# Nanobody designs against a gamma-butyrobetaine hydroxylase-like domain

The target is the gamma-butyrobetaine hydroxylase-like N-terminal domain-containing protein from Pseudoalteromonadaceae.

Target sequence: MYIVTKLHYHRKSKKLDIVFDDGLECSLTSEFLRTHSPSAQVQGHGTGMKLVLNKQHVAITKLEPVGHYAVRLSFDDGHNSGLYSWQYLRTLSTDHDTLWESYQQRVQEHNETEHTVPIKFVP

Starting nanobody, numbered sequentially rather than by an antibody scheme: QVQLVEYGGGSVQAGGYLRLSCVASGSIDSSYALGWYRQAPGKERELVASIYSPSDIDYADSVKGRFTISRDNAKNTVYLQMNSLKPEDTAVYYCAALNVVSPGFQYWGQGTQVTVSS

Here is the predicted structure of the unmutated complex.
């Protein structure tokens, strides 16, 4: 079971530095954290992760410890319902490249679907 | 997947008491941390109390000594006993559940209104 030993938010780069008790260190962007928030508003109630768009410029405004097992992140877009457990932060850190690539693919597919013109039949 | 429903909200005079309960639709075992949050109009949602184990319980400073969180895993329920209520405790109270052993999603209830009149 992993424990986060350090959290440091860099306001200019909008990145959160995380250090775990086994020595792993990671730097995650506010956009990545926001689009992968564990909140039910981001997670689609058992139907898969909800696609959150247009968060390229979001910043973290507050970090609040919850017990000895999580941190609550508040973002400047008003989202503050995400409780990031140490285990979830560990998963986000170790799986970042895979999760980010998957997110980007979902955004691309969304944009293509929303802009697809219906097929027309001409006599 | 866990759905949470809060009960026990209502109106009470200052100095009174209320007991909130939050019932989960799925099994809540010792891998879950449970909590109560509140949001007053025009304010940010804030932690009121959280419980992971009997030795891992936190309270906001504003409620220490007045509120008590507890859980009954056999009933899939978390409770908040609120004593010596003040008008400042008026808010929508939300239940939250988080698996802290495995990576996973967290869950919120829909909220219950607590109103304390002077």
């Amino acid at each position: 079971m992993y424990i986060v030993t350090k959290l440091h938010y860099h306001r200019k780069s909008k990145k959160l530095d995380i250090v775990f008790d086994d020595g792993l260190e990671c730097s995650l962007t506010s956009e990545f954290l926001r689009t992968h928030s564990p909140s039910a508003q981001v997670q689609g109630h058992g139907t898969g992760m909800k696609l959150v768009l247009n968060k390229q410029h979001v910043a973290i405004t507050k970090l609040e410890p919850v017990g000895h097992y999580a941190v609550r992140l508040s973002f400047d877009d008003g989202h503050n319902s995400g409780l990031y457990s140490w285990q979830y932060l560990r998963t986000l850190s170790t799986d970042h490249d895979t999760l980010w690539e998957s997110y980007q693919q979902r955004v691309q597919e969304h944009n293509e679907t929303e802009h697809t013109v219906p097929i027309k039949f001409v006599p | 997947q866990v759905q949470l429903v809060e009960y026990g909200g209502g109106s009470v005079q200052a100095g009174g008491y209320l007991r909130l309960s939050c019932v989960a639709s799925g099994s809540i075992d010792s891998s879950y941390a449970l909590g109560w949050y509140r949001q007053a109009p025009g304010k940010e949602r804030e932690l009121v109390a959280s419980i992971y184990s009997p030795s891992d319980i936190d309270y906001a400073d504003s409620v220490k000594g007045r509120f008590t969180i507890s859980r009954d895993n056999a009933k899939n329920t978390v409770y908040l006993q609120m004593n010596s209520l003040k008008p400042e405790d008026t808010a929508v109270y939300y239940c939250a559940a988080l698996n802290v052993v495995s990576p996973g999603f967290q869950y919120w209830g829909q909220g219950t209104q607590v109103t304390v009149s002077s």

All structures and outcomes here are computational predictions, and none has been tested by experiment.

## Design 1: S102G and Q106N

If S102G and Q106N are introduced into the nanobody's CDR3, the predicted verdict for binding is improvement over the start. Position 102 only grazes target Q87, before and after. Q106 lies against target P38, S39 and L83 and hydrogen-bonds to the backbone of P38, S81 and L83. The shorter N106 gives up the S39 packing and the S81 bond but adds a backbone-to-backbone bond with target A40. Binder P103 also loses its hold on target Q87 and T91.

A shorter amide may fit these target loops better, though neither swap is tested alone. Both carry forward.

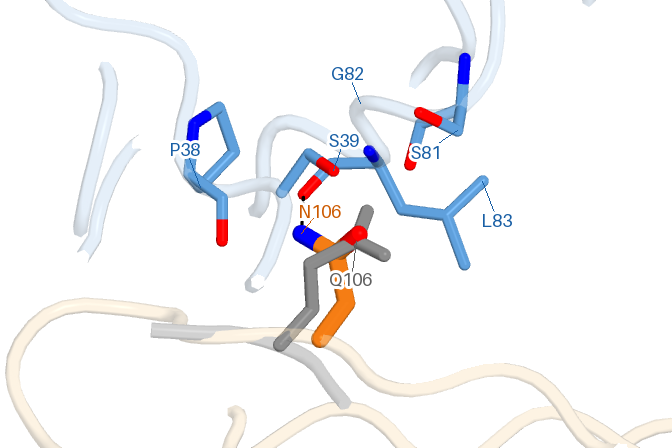
Q106N beside target P38, S39, S81, G82 and L83, with the old side chain in gray, the new one in orange and target residues in blue. Each close-up shows one of several predicted models, with close polar atoms joined by dashes; the text goes by what most predictions agree on, which may be fewer bonds.

## Design 2: D56N and N106E

Following D56N in CDR2 and N106E in CDR3, predicted binding is sharply reduced, and the nanobody has no reliable placement. D56 rests on target H68 and hydrogen-bonds to it, and asparagine removes its charge. Glutamate at 106 brings extra length and a negative charge, and cannot donate side-chain hydrogen bonds to backbone carbonyls as an amide can. Either change could be responsible, and design 1 remains the best design so far.

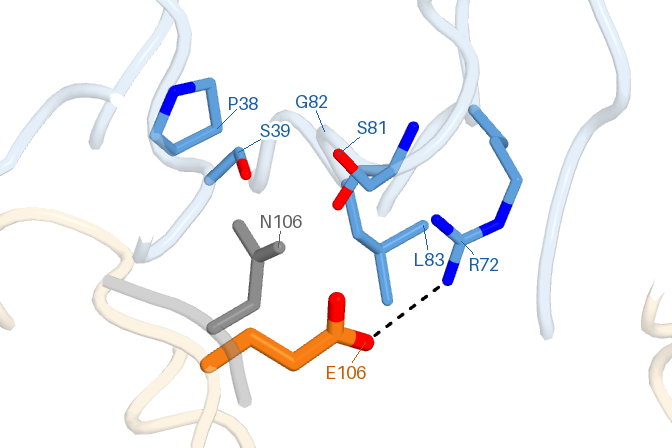
N106E with target P38, S39, R72, S81, G82 and L83.

## Design 3: Y52F

The Y52F variant gives a predicted gain in affinity. This CDR2 ring sits against target Y69 as either tyrosine or phenylalanine, so the contacts do not explain the difference. The lost hydroxyl has no evident hydrogen-bond partner on the target, and a plain ring may be cheaper to bury there. F52 joins G102 and N106 in the best design so far.

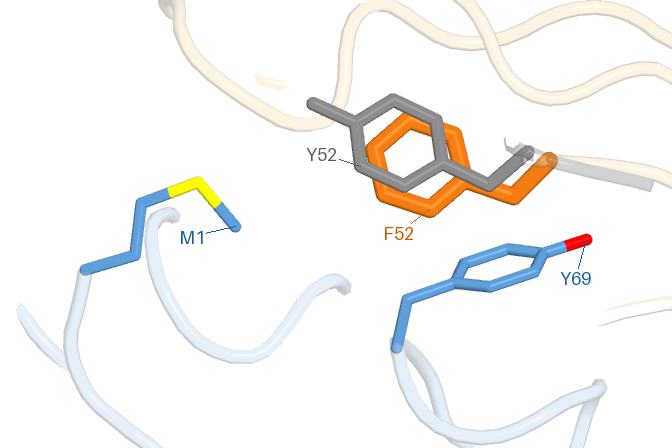
Y52F with target M1 and Y69.

## Design 4: D56Y and P103W

The short version for D56Y with P103W: likely much worse binding. In CDR2, D56 hydrogen-bonds to the backbone of target H68 and nestles against H68 and Y69, whereas Y56 only brushes Y69. In CDR3, W103 leans on target Y88, which the proline scarcely reaches.

The new aromatic contact may not make up for the lost polar one, or removing proline may loosen the loop. Neither swap is kept.

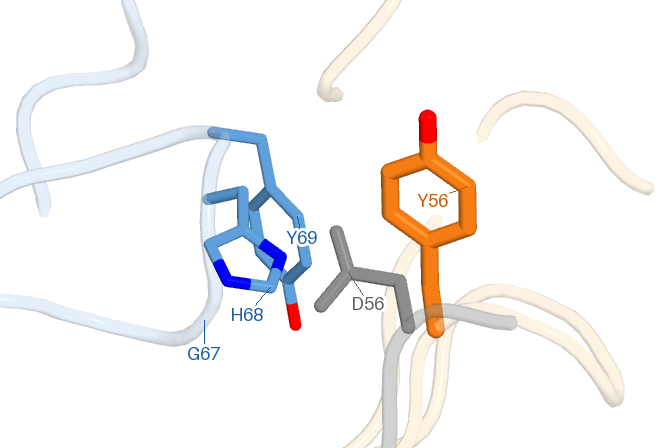
D56Y with target G67, H68 and Y69.

## Design 5: D56F and N106K

If D56F and N106K are introduced, the predicted verdict is severe impairment, with no dependable binding arrangement. Phenylalanine has no side-chain group to replace the bond from D56 to target H68. Lysine puts a long, charged chain where N106 fits against target P38 and L83. As in design 2, both polar sites change together, so their effects cannot be separated. Design 3 stands.

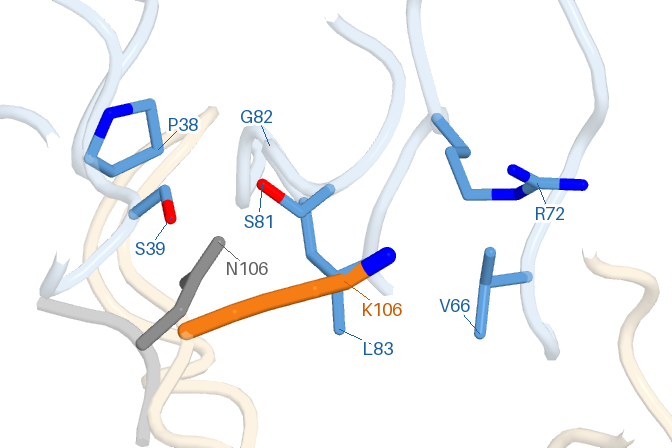
N106K overlaid on the earlier design's pose, with target P38, S39, V66, R72, S81, G82 and L83.

## Design 6: V101W and F105V

Following V101W and F105V, both in CDR3, predicted binding is greatly reduced and the complex becomes uncertain. V101 makes only glancing contact with target M1 and Q87, while F105 rests against target Q43. Light contact does not guarantee room for tryptophan, and valine offers much less surface than phenylalanine. Crowding, lost packing or both could be at work, and the pair is dropped.

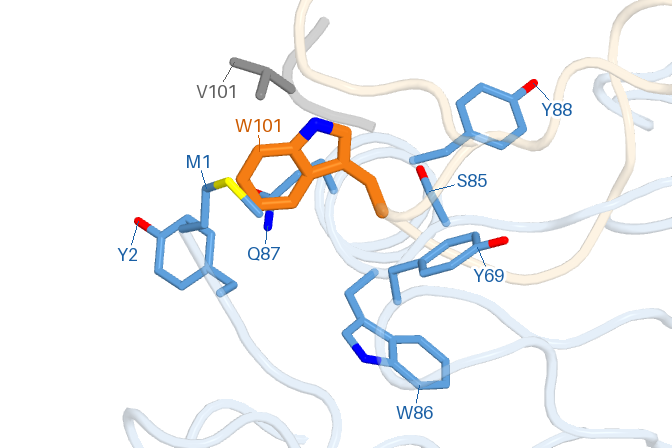
V101W overlaid on the earlier design's pose, with target M1, Y2, Y69, S85, W86, Q87 and Y88.

## Design 7: D56W and D58N

The variant with D56W and D58N shows a large predicted affinity loss and cannot be placed on the target with confidence. Together the swaps remove two negative charges from CDR2. D58 only skims target G67 and H68, while D56 holds the H68 backbone and lies against H68 and Y69. That makes the bulky tryptophan the likelier cause, though this pair cannot establish it. Design 3 is still the best design so far.

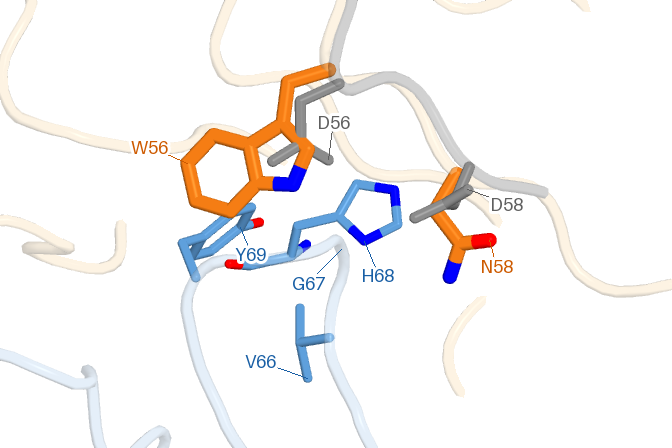
D56W and D58N overlaid on the earlier design's pose, with target V66, G67, H68 and Y69.

## Design 8: G102R and Y107F

The short version for G102R with Y107F, both in CDR3: likely better binding. R102 grazes target Q87 just as the glycine does. Y107 has no consistent target contact, but F107 settles against target A40, a small nonpolar partner that suits a plain ring. Elsewhere, binder P103 now rests on the target helix at Q87 and Y88, and N106 gains a hydrogen bond to the backbone of target S39. Binder D56 loses its packing against target H68.

CDR3 appears to seat more fully, through either swap or both. R102 and F107 carry forward alongside F52 and N106.

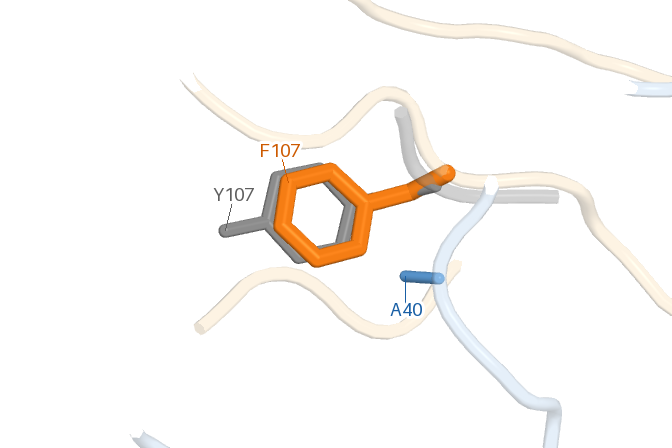
Y107F with target A40.

## Design 9: D56T and V100A

If D56T and V100A are introduced, the predicted verdict is heavy impairment, with no trustworthy pose. In design 8, D56 is only in light contact with target H68 and Y69, while V100 in CDR3 presses against Y69. Alanine would withdraw much of that nonpolar surface. This is a plausible cause, but the threonine may contribute too. Neither swap stays.

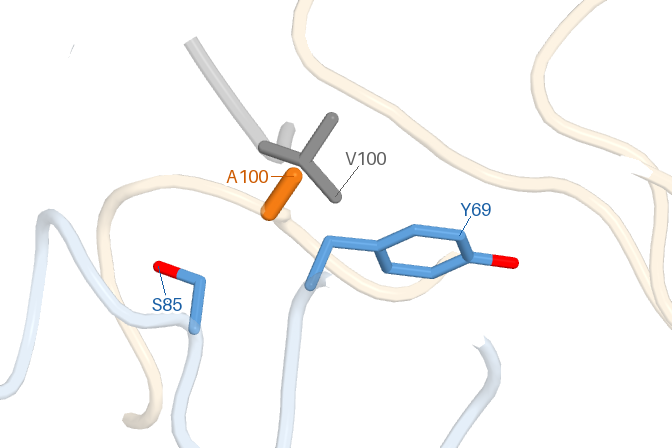
V100A overlaid on the earlier design's pose, with target Y69 and S85.

## Design 10: N99L and V100I

Following N99L and V100I, predicted binding is sharply reduced and the nanobody's position is unresolved. N99 hardly meets target S85, but as a polar residue it may help shape CDR3 in a way leucine cannot. Isoleucine adds just one carbon to the valine that lies on target Y69. Either that fit is tight or position 99 matters more than its contacts suggest. Design 8 remains the best design so far.

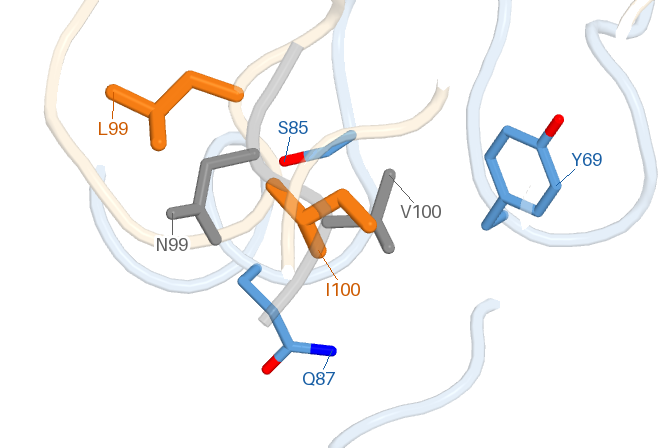
V100I and N99L overlaid on the earlier design's pose, with target Y69, S85 and Q87.

## Design 11: N106Y

The N106Y variant shows a steep predicted affinity loss, with no convincing complex. In design 8, N106 makes backbone-to-backbone bonds with target P38 and A40, bonds to the backbone of S39, S81 and L83, and fits against G82 and L83. A tyrosine ring probably cannot fit this space or stand in for the amide. The swap is made alone, so the loss belongs to position 106, and asparagine stays.

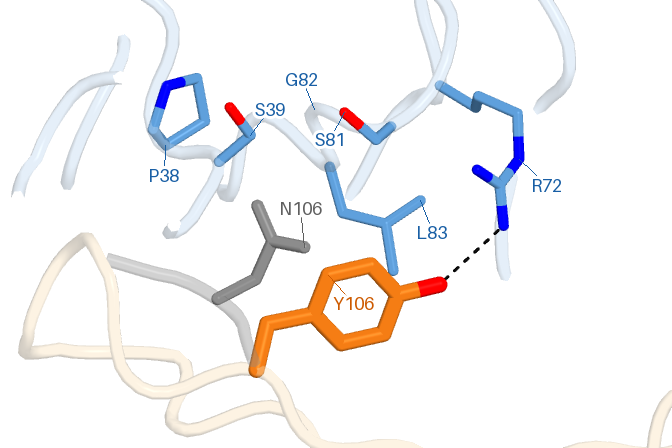
N106Y with target P38, S39, R72, S81, G82 and L83.

## Design 12: N106R

The short version for N106R: likely far worse binding, again without a credible pose. Arginine is a good hydrogen-bond donor, but it is charged and reaches much farther than asparagine. The target backbone around S39, S81 and L83 seems to need polar groups at the right distance, so the ability to donate bonds is not enough. The swap is discarded.

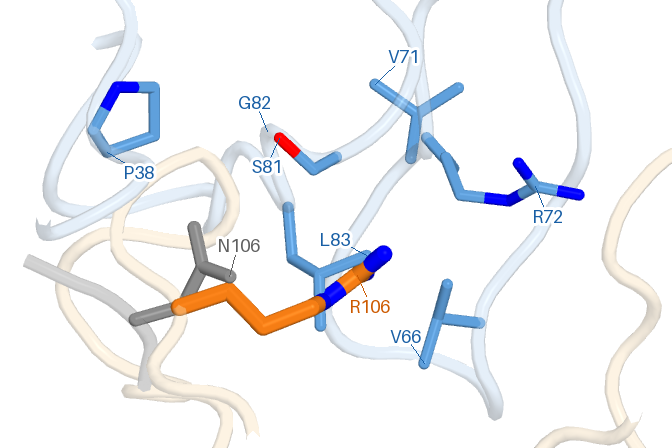
N106R overlaid on the earlier design's pose, with target P38, V66, V71, R72, S81, G82 and L83.

## Design 13: F105N and N106W

If F105N and N106W are introduced, the predicted verdict is major impairment, and no placement is reliable. F105 now covers target P38 and A40, nonpolar side chains that asparagine would match poorly. Tryptophan at 106 is even larger than the tyrosine of design 11 and could account for the loss by itself. The pair therefore says little about position 105, and design 8 stands.

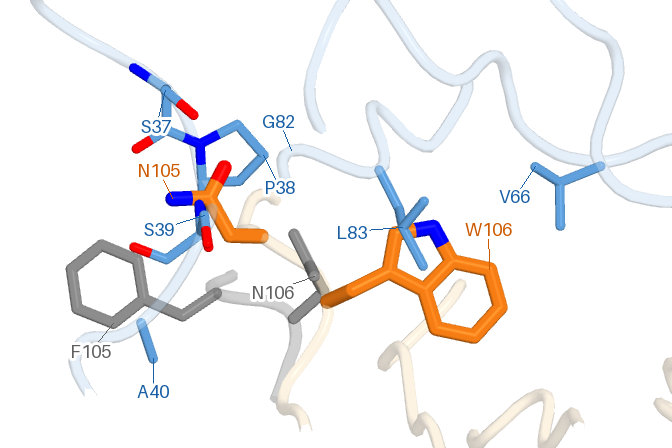
N106W and F105N overlaid on the earlier design's pose, with target S37, P38, S39, A40, V66, G82 and L83.

## Design 14: N106E

Following N106E on its own, predicted binding is greatly reduced, with no well-defined complex. A carboxylate is probably costly to bury against target G82 and L83, and it cannot donate the amide's hydrogen bonds. Glutamine, similar in size but neutral, does hold a pose in the starting design, which points to chemistry as well as length. This swap may have been enough to undo design 2, and it is not kept.

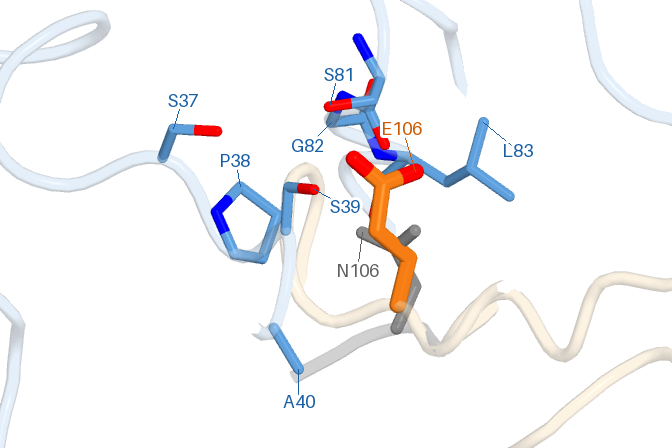
N106E overlaid on the earlier design's pose, with target S37, P38, S39, A40, S81, G82 and L83.

## Design 15: L98S and N106K

The variant with L98S and N106K gives a large predicted affinity loss and no secure placement. L98 in CDR3 lies on the target strand at L83 and S85, and serine would remove most of that nonpolar contact. Lysine at 106 probably shares arginine's problems of length and charge, so the cost of L98S itself is unknown. Design 8 remains the best design so far.

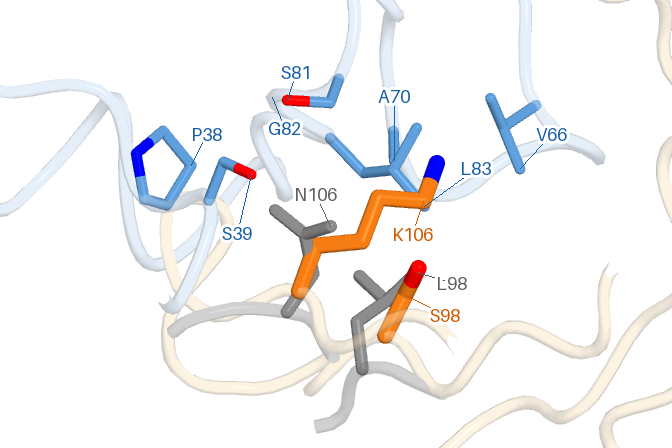
N106K and L98S overlaid on the earlier design's pose, with target P38, S39, V66, A70, S81, G82 and L83.

## Design 16: V100L and G104Y

The short version for V100L with G104Y: likely much worse binding, with the pose left in doubt. Leucine changes the size and branching of the side chain on target Y69. G104 sits lightly against target P38 and Y88, where tyrosine could crowd the interface or prevent a bend that glycine allows. Alanine, isoleucine and leucine at 100 all accompany predicted losses, but always with a second swap, so a need for valine is only suggested. Both swaps are dropped.

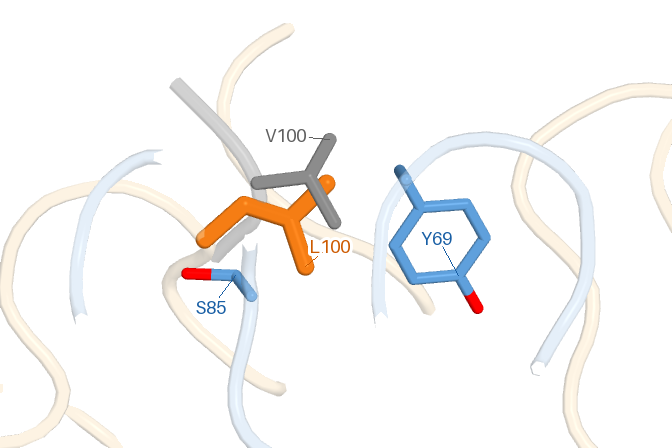
V100L with target Y69 and S85.

## Design 17: I51V and D58N

If I51V and D58N are introduced in CDR2, the predicted verdict is impairment, though the nanobody keeps a pose. Before and after, position 51 only skims target Y69, and position 58 skims target G67 and H68. Binder Y37 gains packing against target L83, and D56 regains its packing and backbone bond with target H68.

These added contacts do not explain the decline, which might come from the lost charge or weaker support within the nanobody. The milder result does fit D56W being the larger problem in design 7, although the backgrounds differ. Neither swap is kept.

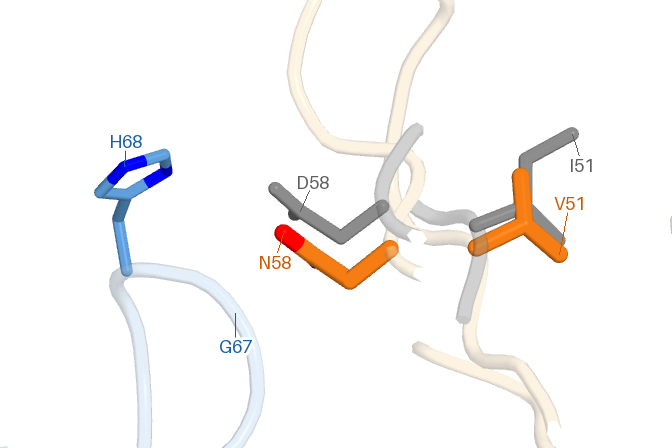
D58N and I51V with target G67 and H68.

## The resulting design

Design 8 is the best overall. It differs from the start by Y52F, S102R, Q106N and Y107F, has a confidently modelled interface and is predicted to bind far better than the starting nanobody.

Final sequence: QVQLVEYGGGSVQAGGYLRLSCVASGSIDSSYALGWYRQAPGKERELVASIFSPSDIDYADSVKGRFTISRDNAKNTVYLQMNSLKPEDTAVYYCAALNVVRPGFNFWGQGTQVTVSS

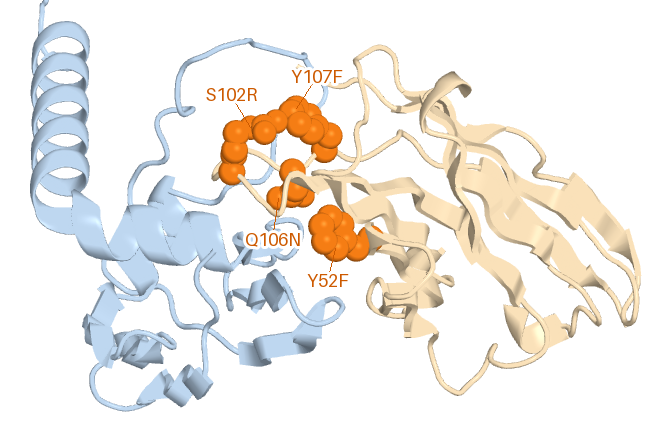
The whole final complex, with the target in pale blue, the binder in pale orange and the side chains that differ from the start as orange spheres.

## What this target wants from a binder

The predictions most clearly favor a small, neutral amide at binder position 106, bonding to the target backbone at P38 to A40, S81 and L83. Asparagine is the choice there. Tyrosine, arginine and glutamate each cause a large predicted loss alone, and designs with lysine or tryptophan fare similarly.

Around that anchor, the models favor nonpolar contacts: F105 and F107 on the target's P38 to A40 loop, L98 on target L83 and S85, V101 on target M1, and P103 on the helix at Q87, Y88 and T91. Target Y69 is the other center, surrounded by binder A33, F52 and V100 and hydrogen-bonded by S50. Phenylalanine is preferred to tyrosine at 52, the only predicted gain traced to a single swap.

The framework adds a salt bridge from E44 to target K62, a backbone bond from R45 to target R72, and W108 against target S81 and L83. These positions are never varied, so their importance is inferred from contacts.

Position 102 accommodates serine, glycine or arginine. The predictions argue against replacing D56, resizing V100 or adding bulky rings at 101, 103 and 104, though that evidence comes entirely from paired swaps. Overall, they favor keeping the compact polar anchor and presenting plain nonpolar surfaces to target Y69 and A40.